The starting design is an antibody Fv directed at a nonstructural protein from Microviridae sp.

Starting design: VH: QVQLQQSGAELSKPGASVKMSCKASGYTFTSYYMHWIKQRPGQGLEWIGYIYPSRGLTEYNQNFKDKATLTADKSSSTAYMELSSLTSEDSAVYYCARDEPVLDYWGQGTTLTVSS VL: DIQLTQSPSSLAVSAGDNVTMSCKSSQSVGDDLYNFYFLAWYQQKPGQSPKLLIYWARKRFSGVPDRFTGSGSGTDFTLTISRVQVEDLAIYYCHQFDDGYTFGGGTKLEIK

Target: MKNSEKQKSPIQNLYGIYDVKAGRYFPPFTNENHKTAVRAFRSMANSEESLIAKNPEDFRLFHFGDFDPNDGQIDALDQPFHVCDAMDFFREQNPTESTSIEHLIL

Predicted starting complex, target first:
């Protein structure tokens, strides 16, 4: 076993989705960067059964800090940083191919 | 209040090395990436690299991999950049800047002059 | 390497005018389907360090007056300054942080 390769897993970013109506966050999740986190958030919002898809005005994505998967250390920001809103996916889309806002965030 | 205080102006000779500092206050130093940016007169802004002080993680612009070395001292909340093998092309103002998720707070800059 | 091309390189206007300046990227700096971009605008006044104005193409940083507006999509981005004031004299830089970290060459704004 080669101990010189112990730092193999890249630092991850820690995120949460805030529910404005409930006044709380969903359980946190990790992603490689803000780009991949935004795509994951949109994927959750496109699930027709999700609370996010049904109420996109109520959900916001935040960055909490970093997570090192090699030792489990979390380095939290002084406060969560707002990345984007679920509604941001609707307002900038071309309407010619739009689906219902109630069921999809584009 | 977030503040980045950079070390004073440097006058150096070609072939020497210089180490400049960026002292952070008003936030948790170890939780944010620290970037370094070069500005030569008439050439705009050029990204050098970053350090993540908590882990000592660094990334460099390819153009600076053999020029710049980034370090941090967590106990003093200070980031450092060392420039080696100085030439006249290294004469510039150098900035440190905090990142979340973009360069939101900048130091005042350190002017380096390299002359024979 | 993502290159950012700013135009014009300089312009001069009268106080009260509206100003528009352009930043073009050599490739997408985000997600065109969702119109979400890792592009920022900075203001650098003479003798000062850059200050963040706009991030994610459209979001004003805290304390930035609403006369500064970011817009654009794809590879074409715009900073608009409405009702330009004397203190807006600066060089304006666009910056991408999607793949690497690069800056445009700047647009110098002068007030007649």
């Amino acid at each position: 076993m080669k101990n010189s390769e112990k730092q193999k897993s890249p630092i991850q970013n820690l995120y949460g989705i805030y529910d404005v109506k409930a006044g709380r966050y969903f359980p946190p999740f990790t992603n490689e960067n803000h780009k991949t986190a935004v795509r994951a958030f949109r994927s959750m919002a496109n699930s027709e059964e999700s609370l996010i898809a049904k109420n996109p005005e109520d959900f916001r994505l935040f960055h909490f800090g970093d997570f090192d998967p090699n030792d489990g250390q979390i380095d939290a920001l002084d406060q969560p940083f707002h990345v984007c809103d679920a509604m941001d996916f609707f307002r900038e889309q071309n309407p010619t191919e739009s689906t219902s806002i109630e069921h999809l965030i584009l | 209040q977030v503040q980045l205080q950079q070390s004073g102006a440097e006058l150096s000779k070609p072939g020497a090395s210089v180490k400049m500092s960026c002292k952070a206050s008003g936030y948790t130093f170890t939780s944010y990436y620290m970037h370094w940016i070069k500005q030569r007169p008439g050439q705009g802004l050029e990204w050098i690299g970053y350090i993540y002080p908590s882990r000592g993680l660094t990334e460099y612009n390819q153009n600076f991999k053999d020029k710049a070395t980034l370090t941090a001292d967590k106990s003093s909340s200070t980031a450092y950049m060392e420039l080696s093998s100085l030439t006249s092309e290294d004469s510039a103002v150098y900035y440190c800047a905090r990142d979340e998720p973009v360069l939101d707070y900048w130091g005042q800059g350190t002017t380096l002059t390299v002359s024979s | 390497d993502i290159q950012l091309t700013q135009s014009p390189s300089s312009l001069a206007v009268s106080a009260g005018d509206n100003v528009t300046m352009s930043c073009k990227s050599s490739q997408s700096v985000g997600d065109d389907l969702y119109n979400f971009y890792f592009l920022a605008w900075y203001q650098q006044k003479p003798g000062q360090s850059p200050k963040l104005l706009i991030y994610w193409a459209r979001k004003r940083f805290s304390g930035v007056p609403d006369r500064f507006t970011g817009s654009g999509s794809g590879t074409d981005f715009t900073l608009t300054i409405s009702r330009v004031q004397v203190e807006d004299l600066a060089i304006y830089y666009c910056h991408q942080f999607d793949d690497g970290y690069t800056f445009g060459g700047g647009t110098k704004l002068e007030i007649k």

Numbering is sequential along each chain. Binder residues carry VH or VL, and all others belong to the target. The VH loops meet an acidic patch on the target (D66, D68, D75 and D78) and neighboring L77. VL lies against the helix bearing H34, K35, V38, R39 and R42, and both chains touch the strand containing F81. All structures and binding effects described here come from computation, and none has been measured in a laboratory.

What happens when VH S31W, Y32F and Y52L are combined? In CDR-H1, the serine hydrogen-bonds to the backbone of target A76, and the tyrosine to that of D78 while resting on L77. The CDR-H2 tyrosine bonds to D66 and D75. The mutant is predicted to weaken binding greatly. It has no reliable pose, and although lost hydroxyl groups are a plausible cause, no single substitution can be blamed.

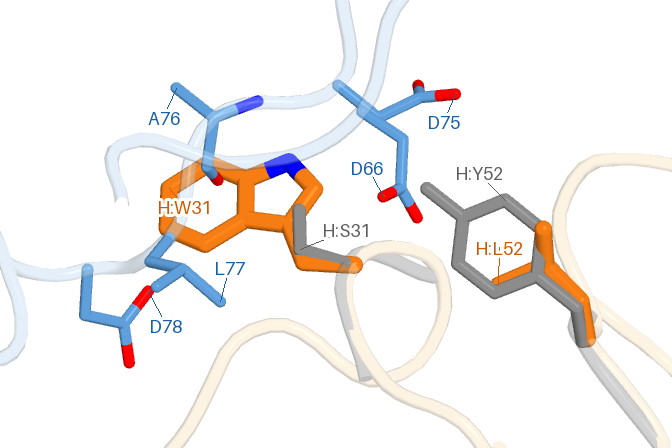
VH S31W and Y52L are overlaid on the baseline pose near target D66, D75 and A76, with old side chains gray, new ones orange and target residues blue. Dashes in these pictures mark polar contacts in a single prediction; only those that persist from model to model count as bonds in the text.

How does VH Y32D fare alone, replacing the ring that touches target L77 and the D78 backbone? It is expected to reduce affinity sharply. Its contacts are uncertain, but aspartate probably cannot cover the leucine or reach the backbone, and it brings negative charge to an acidic patch.

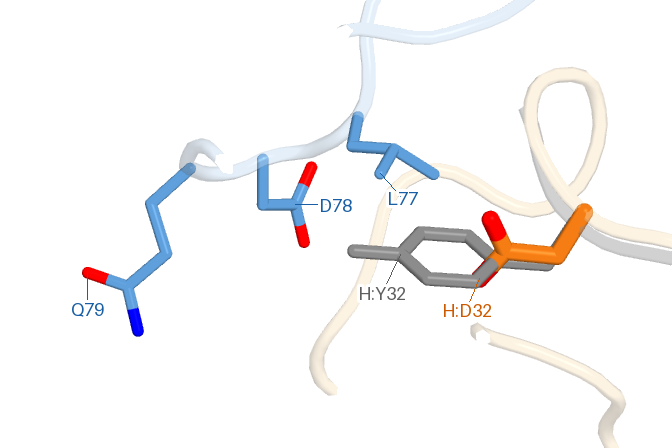
VH Y32D is overlaid on the baseline pose beside target L77 and D78.

VL F36, in CDR-L1, lies against target V38 and C84. What does VL F36R do? This substitution is computed to be highly unfavorable. No dependable pose emerges, though a charged, flexible side chain seems poorly matched to this nonpolar surface.

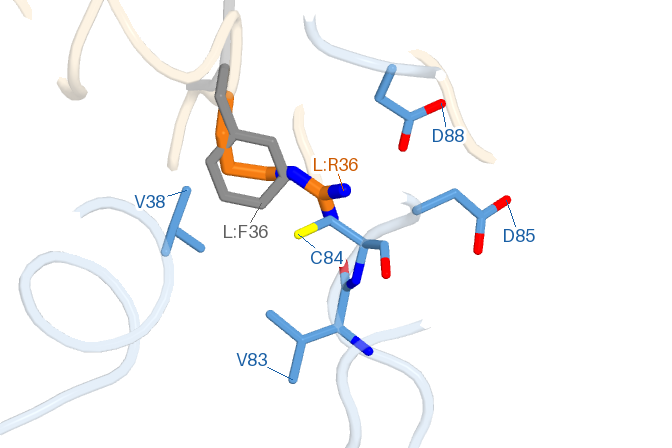
VL F36R is overlaid on the baseline pose near target V38, V83 and C84.

What about VH S54A with VL L33F and F36H? The serine hydrogen-bonds to target Q73 and D75, the leucine grazes R42, and the phenylalanine covers V38 and C84. Together they are predicted to destabilize the complex. The new contacts cannot be placed with confidence; the missing hydroxyl or the more polar histidine ring could contribute.

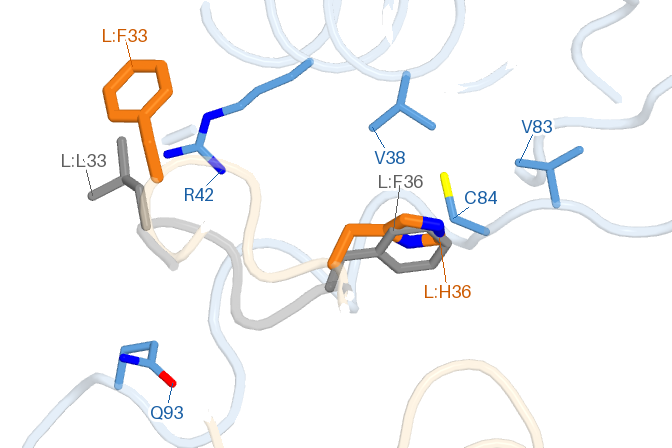
VL F36H and L33F appear with target V38, R42 and C84.

VL Y34, in CDR-L1, hydrogen-bonds to target R42 and presses against it and F89. How does VL Y34I compare? It is expected to enhance affinity, and it becomes the baseline, the design on which new mutants are built. Isoleucine nestles against V38, R39 and R42, while VL D31 gains contact with K35, and VL F36 with H34 and V83. A compact, branched side chain apparently fits the helix well enough to outweigh the lost hydrogen bond.

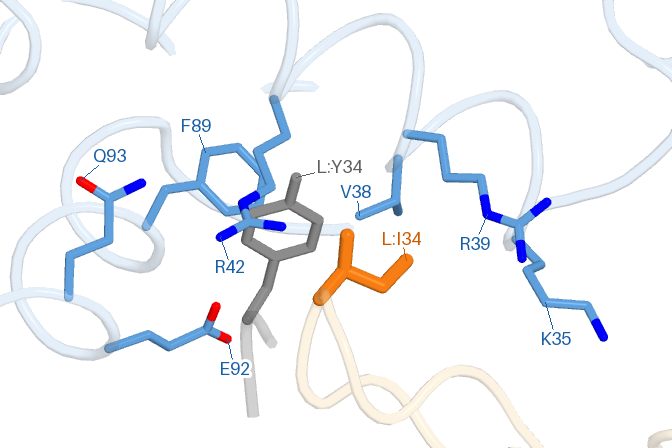
VL Y34I is shown with target V38, R39, R42 and F89.

What follows from VH Y27R with VL L33I and F36I? The CDR-H1 tyrosine brushes target D78, the leucine's backbone bonds to R42, and the phenylalanine now contacts H34, V38 and V83. Binding is predicted to weaken substantially. With no trustworthy pose, loss of the VL F36 ring is only one possible explanation.

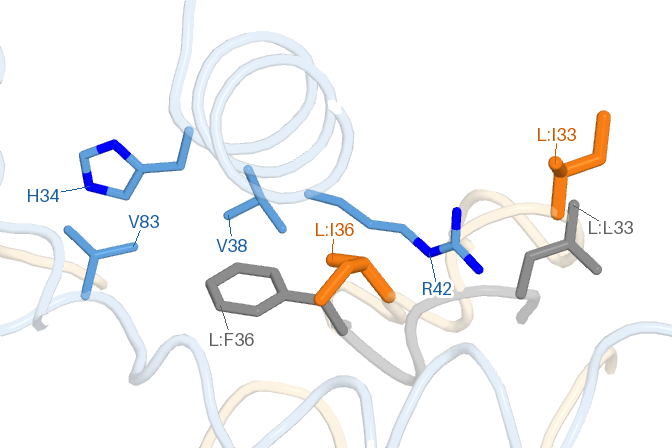
VL F36I and L33I are drawn with target H34, V38, R42 and V83.

VH E100, in CDR-H3, hydrogen-bonds to target H63 and leans on L77 and F81. What is the effect of shortening it through VH E100D? The change is computed to be strongly unfavorable. Of those partners, aspartate keeps only L77, and VL F36 loses H34. The new carboxylate sits close to target D66, making charge repulsion a likely cause.

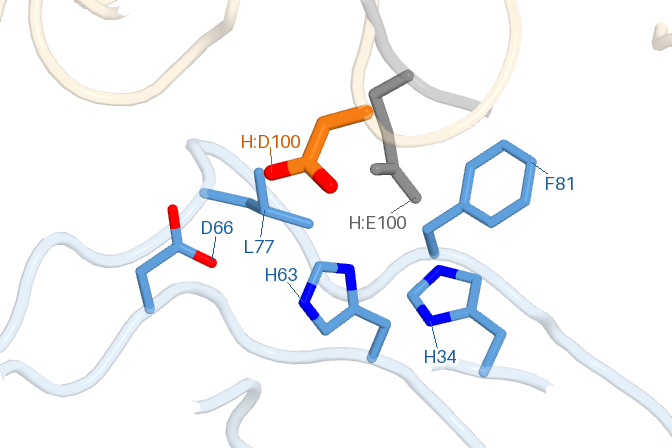
VH E100D appears among target H63, D66, L77 and F81.

How do VH R55N, VH P101T and VL L33I behave together? The CDR-H2 arginine forms a salt bridge with target D68 and a hydrogen bond with Q73, the CDR-H3 proline touches F81, and the leucine's backbone bonds to R42. They are expected to reduce affinity greatly. Threonine keeps F81 and bonds to H34, but the other two barely reach the target, and the shifted pose costs CDR-L1 some packing. The lost salt bridge may be part of the reason.

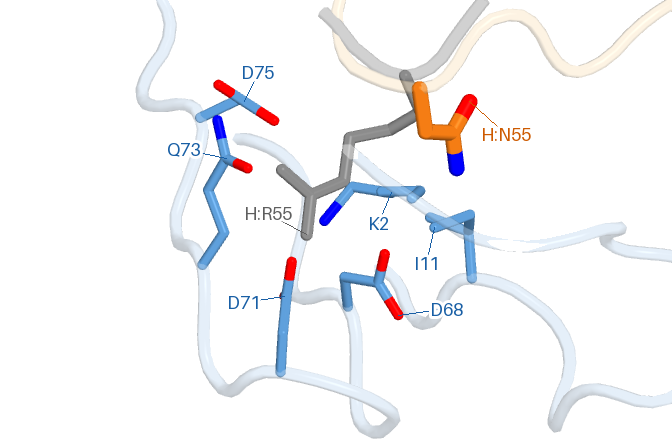
VH R55N is shown near target I11, D68 and Q73.

VH Y27 makes only glancing contact with target D78. What does VH Y27V bring? It is predicted to destabilize the complex. Valine grazes D78 as before; elsewhere VH R55 gains I11, VL F36 loses V83 and VL F38 loses H34. Local contacts do not explain the result, though the tyrosine may support its loop's shape.

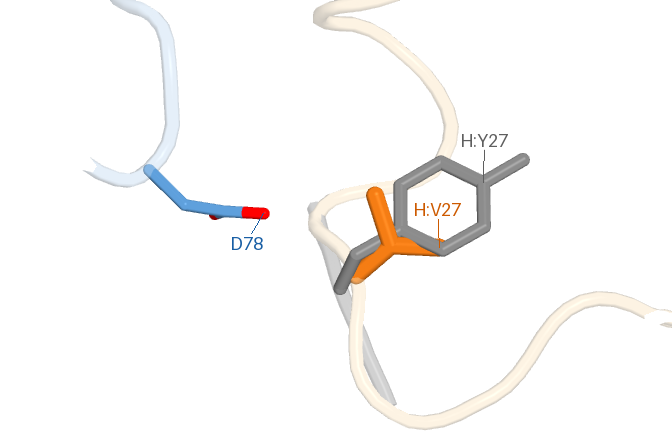
VH Y27V sits beside target D78.

What results from VH R55I with VL F36Y and W56Y? The arginine holds target D68 and Q73, the phenylalanine meets H34, V38 and V83, and the CDR-L2 tryptophan spans H34, F81 and V83. The set is predicted to weaken binding markedly. Isoleucine touches only I11, VL Y36 keeps V38 and bonds to the V83 backbone, and VL Y56 retains just V83. Added CDR-H3 packing probably cannot repay the lost salt bridge and aromatic coverage.

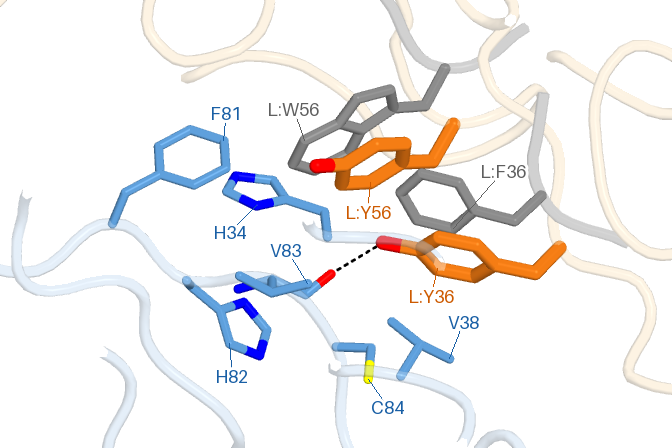
VL F36Y and W56Y appear with target H34, V38, F81 and V83.

What if VH Y32T puts a small hydroxyl-bearing residue where tyrosine meets target L77 and the D78 backbone? This is computed to be very unfavorable. The pose is uncertain, but since uncharged threonine suffers as aspartate does, the position likely needs the tyrosine's bulk and reach.

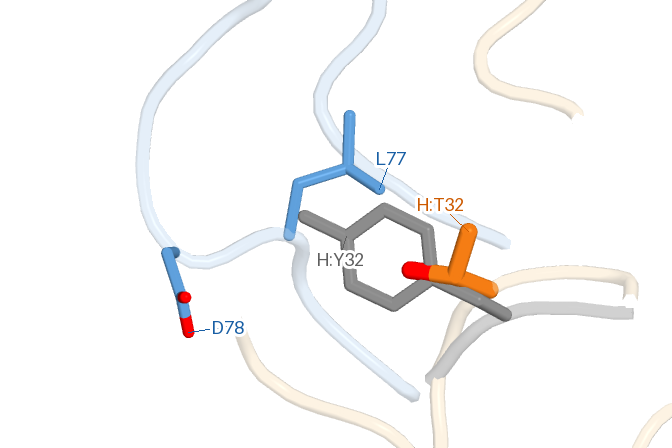
VH Y32T is drawn beside target L77 and D78.

How does the baseline respond to VH D99N with VL L33E and R58K? Only the leucine has a steady target contact, through its backbone to R42; the others sit in CDR-H3 and CDR-L2. The mutant is predicted to stabilize the complex, and all three substitutions carry forward. Glutamate forms a salt bridge with target R39, and VL K59 gains one with D88. Charge pairing with the basic helix plausibly helps, although its contribution is not isolated.

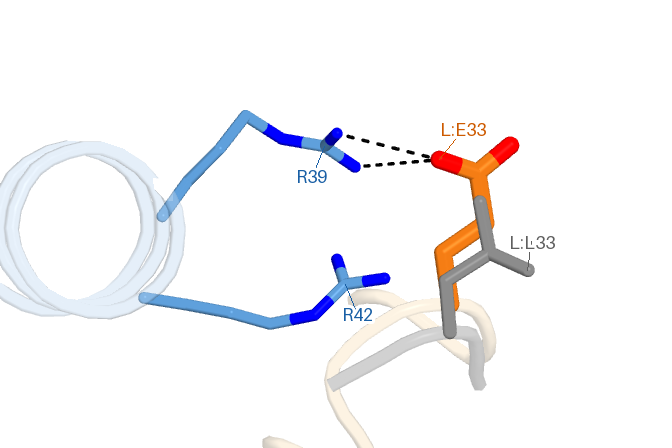
VL L33E is shown with target R39 and R42.

What does VH E100Q do, removing the charge from the residue that contacts target H63, L77 and F81? Affinity is expected to stay about the same, and the baseline keeps glutamate. Glutamine retains only L77, while VH P101 gains H34. Neither the charge nor the H63 bond seems essential, which supports repulsion as the trouble with aspartate.

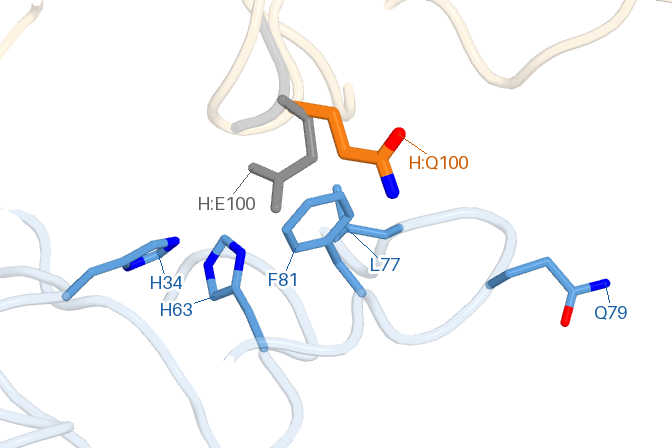
VH E100Q appears with target H63, L77 and F81.

VL F38, in CDR-L1, rests against target K35. What is the outcome of VL F38L? It is predicted to strengthen binding and joins the baseline. Leucine scarcely reaches K35, and the salt bridge from VL K59 to D88 disappears, so the contacts do not account for the gain.

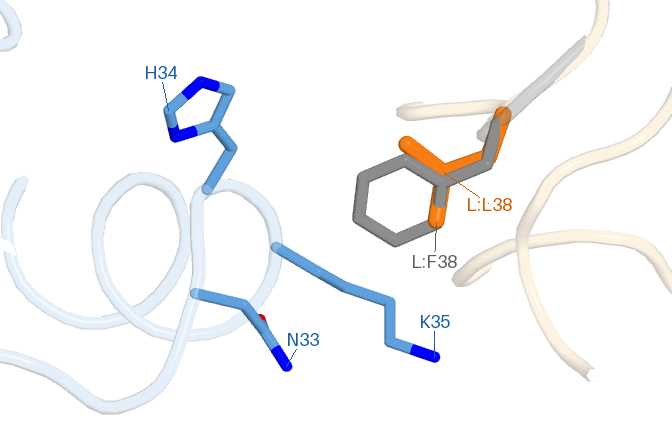
VL F38L lies near target H34 and K35.

How does VH Y52L fare alone, given that the tyrosine both packs against and hydrogen-bonds to target D66 and D75? It is computed to be roughly neutral and is not kept. Leucine only skims D66, while VL I34 gains K35. The tyrosine's bonds appear dispensable here, which points toward VH S31W or Y32F in the first mutant, although that baseline differs.

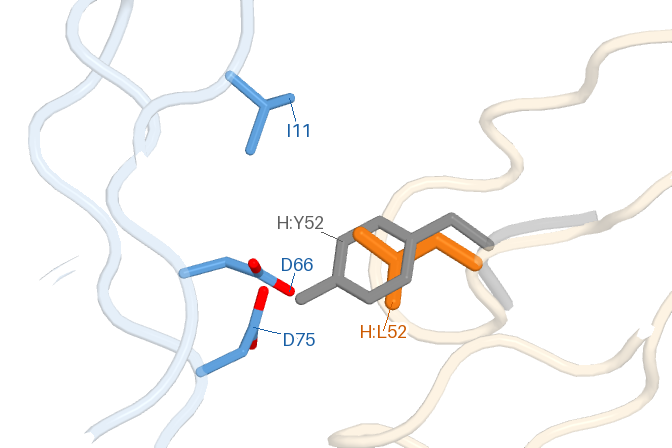
VH Y52L is shown with target D66 and D75.

What comes of VH Y32N with VL D31Y and N35L? The tyrosine engages target L77 and D78, the aspartate touches K35 and pairs with R39, and the CDR-L1 asparagine has no lasting target contact. The combination is predicted to destabilize the complex severely. No pose is reliable, but losing both the ring and a salt bridge could explain it.

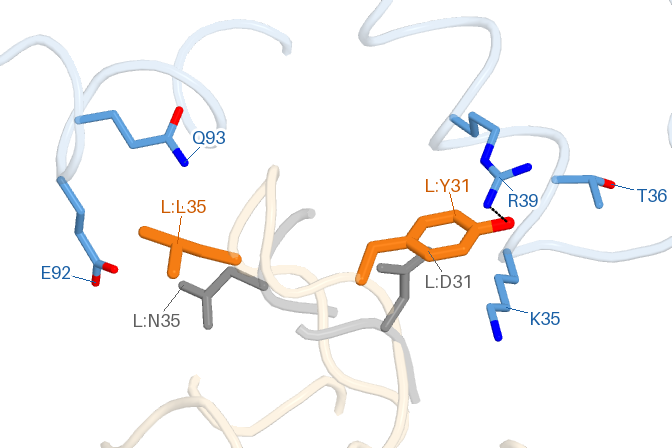
VL D31Y and N35L appear near target K35, R39 and E92.

And if VH Y32N accompanies VH S54K and VL N35Y instead? The tyrosine again starts on target L77 and D78, the serine bonds to D75, and the asparagine lacks a steady partner. This mutant is expected to reduce affinity steeply. Lysine forms a salt bridge with D75, and VL Y35 and VL K58 both reach E92. However, VH N32 hardly meets L77, VH Y52 loses packing on D66, and VH R55 releases Q73. These losses seem to outweigh the new charge pairs.

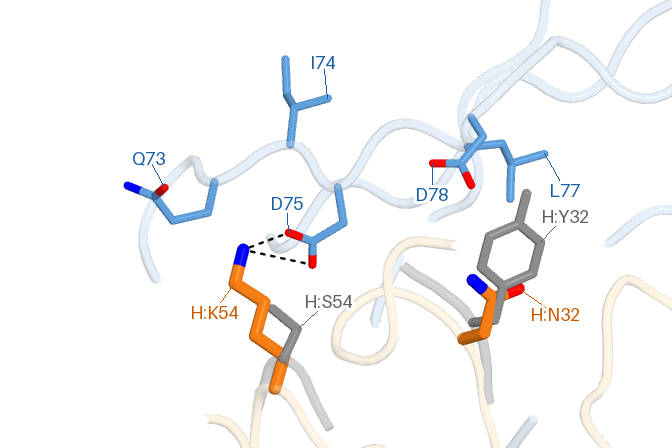
VH S54K and Y32N are drawn with target Q73, D75, L77 and D78.

The best design overall carries VH D99N and VL L33E, Y34I, F38L and R58K, which together are predicted to strengthen binding greatly over the start.

Final design: VH: QVQLQQSGAELSKPGASVKMSCKASGYTFTSYYMHWIKQRPGQGLEWIGYIYPSRGLTEYNQNFKDKATLTADKSSSTAYMELSSLTSEDSAVYYCARNEPVLDYWGQGTTLTVSS VL: DIQLTQSPSSLAVSAGDNVTMSCKSSQSVGDDEINFYLLAWYQQKPGQSPKLLIYWAKKRFSGVPDRFTGSGSGTDFTLTISRVQVEDLAIYYCHQFDDGYTFGGGTKLEIK

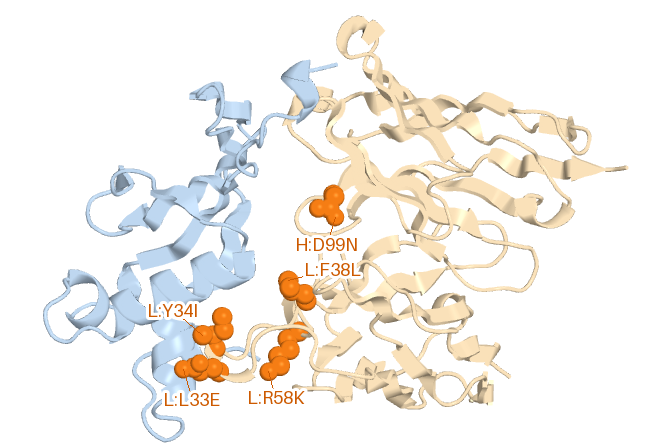
The final complex shows the target in pale blue, the binder in pale orange and the side chains that differ from the start as orange spheres.

Against this target, the predictions favor keeping VH Y32 on L77 and the D78 backbone, and VL F36 against the helix around V38. Every mutant replacing either fares worse, including single substitutions. Along that helix they favor branched, nonpolar VL I34 and the smaller VL L38, with acidic VL D31, E33 and D98 facing target R39 and K35. VH R55 beside D68 and VL W56 over F81 also look worth keeping, though the evidence for them and for the acidic residues comes from contacts and combined substitutions.

VH position 100 accepts glutamate or glutamine, and VH position 52 tyrosine or leucine. The predictions disfavor an aspartate at VH 100 near target D66, arginine at VL 36, small side chains at VH 32, and trimming VH Y27 to valine, however little that residue touches the target.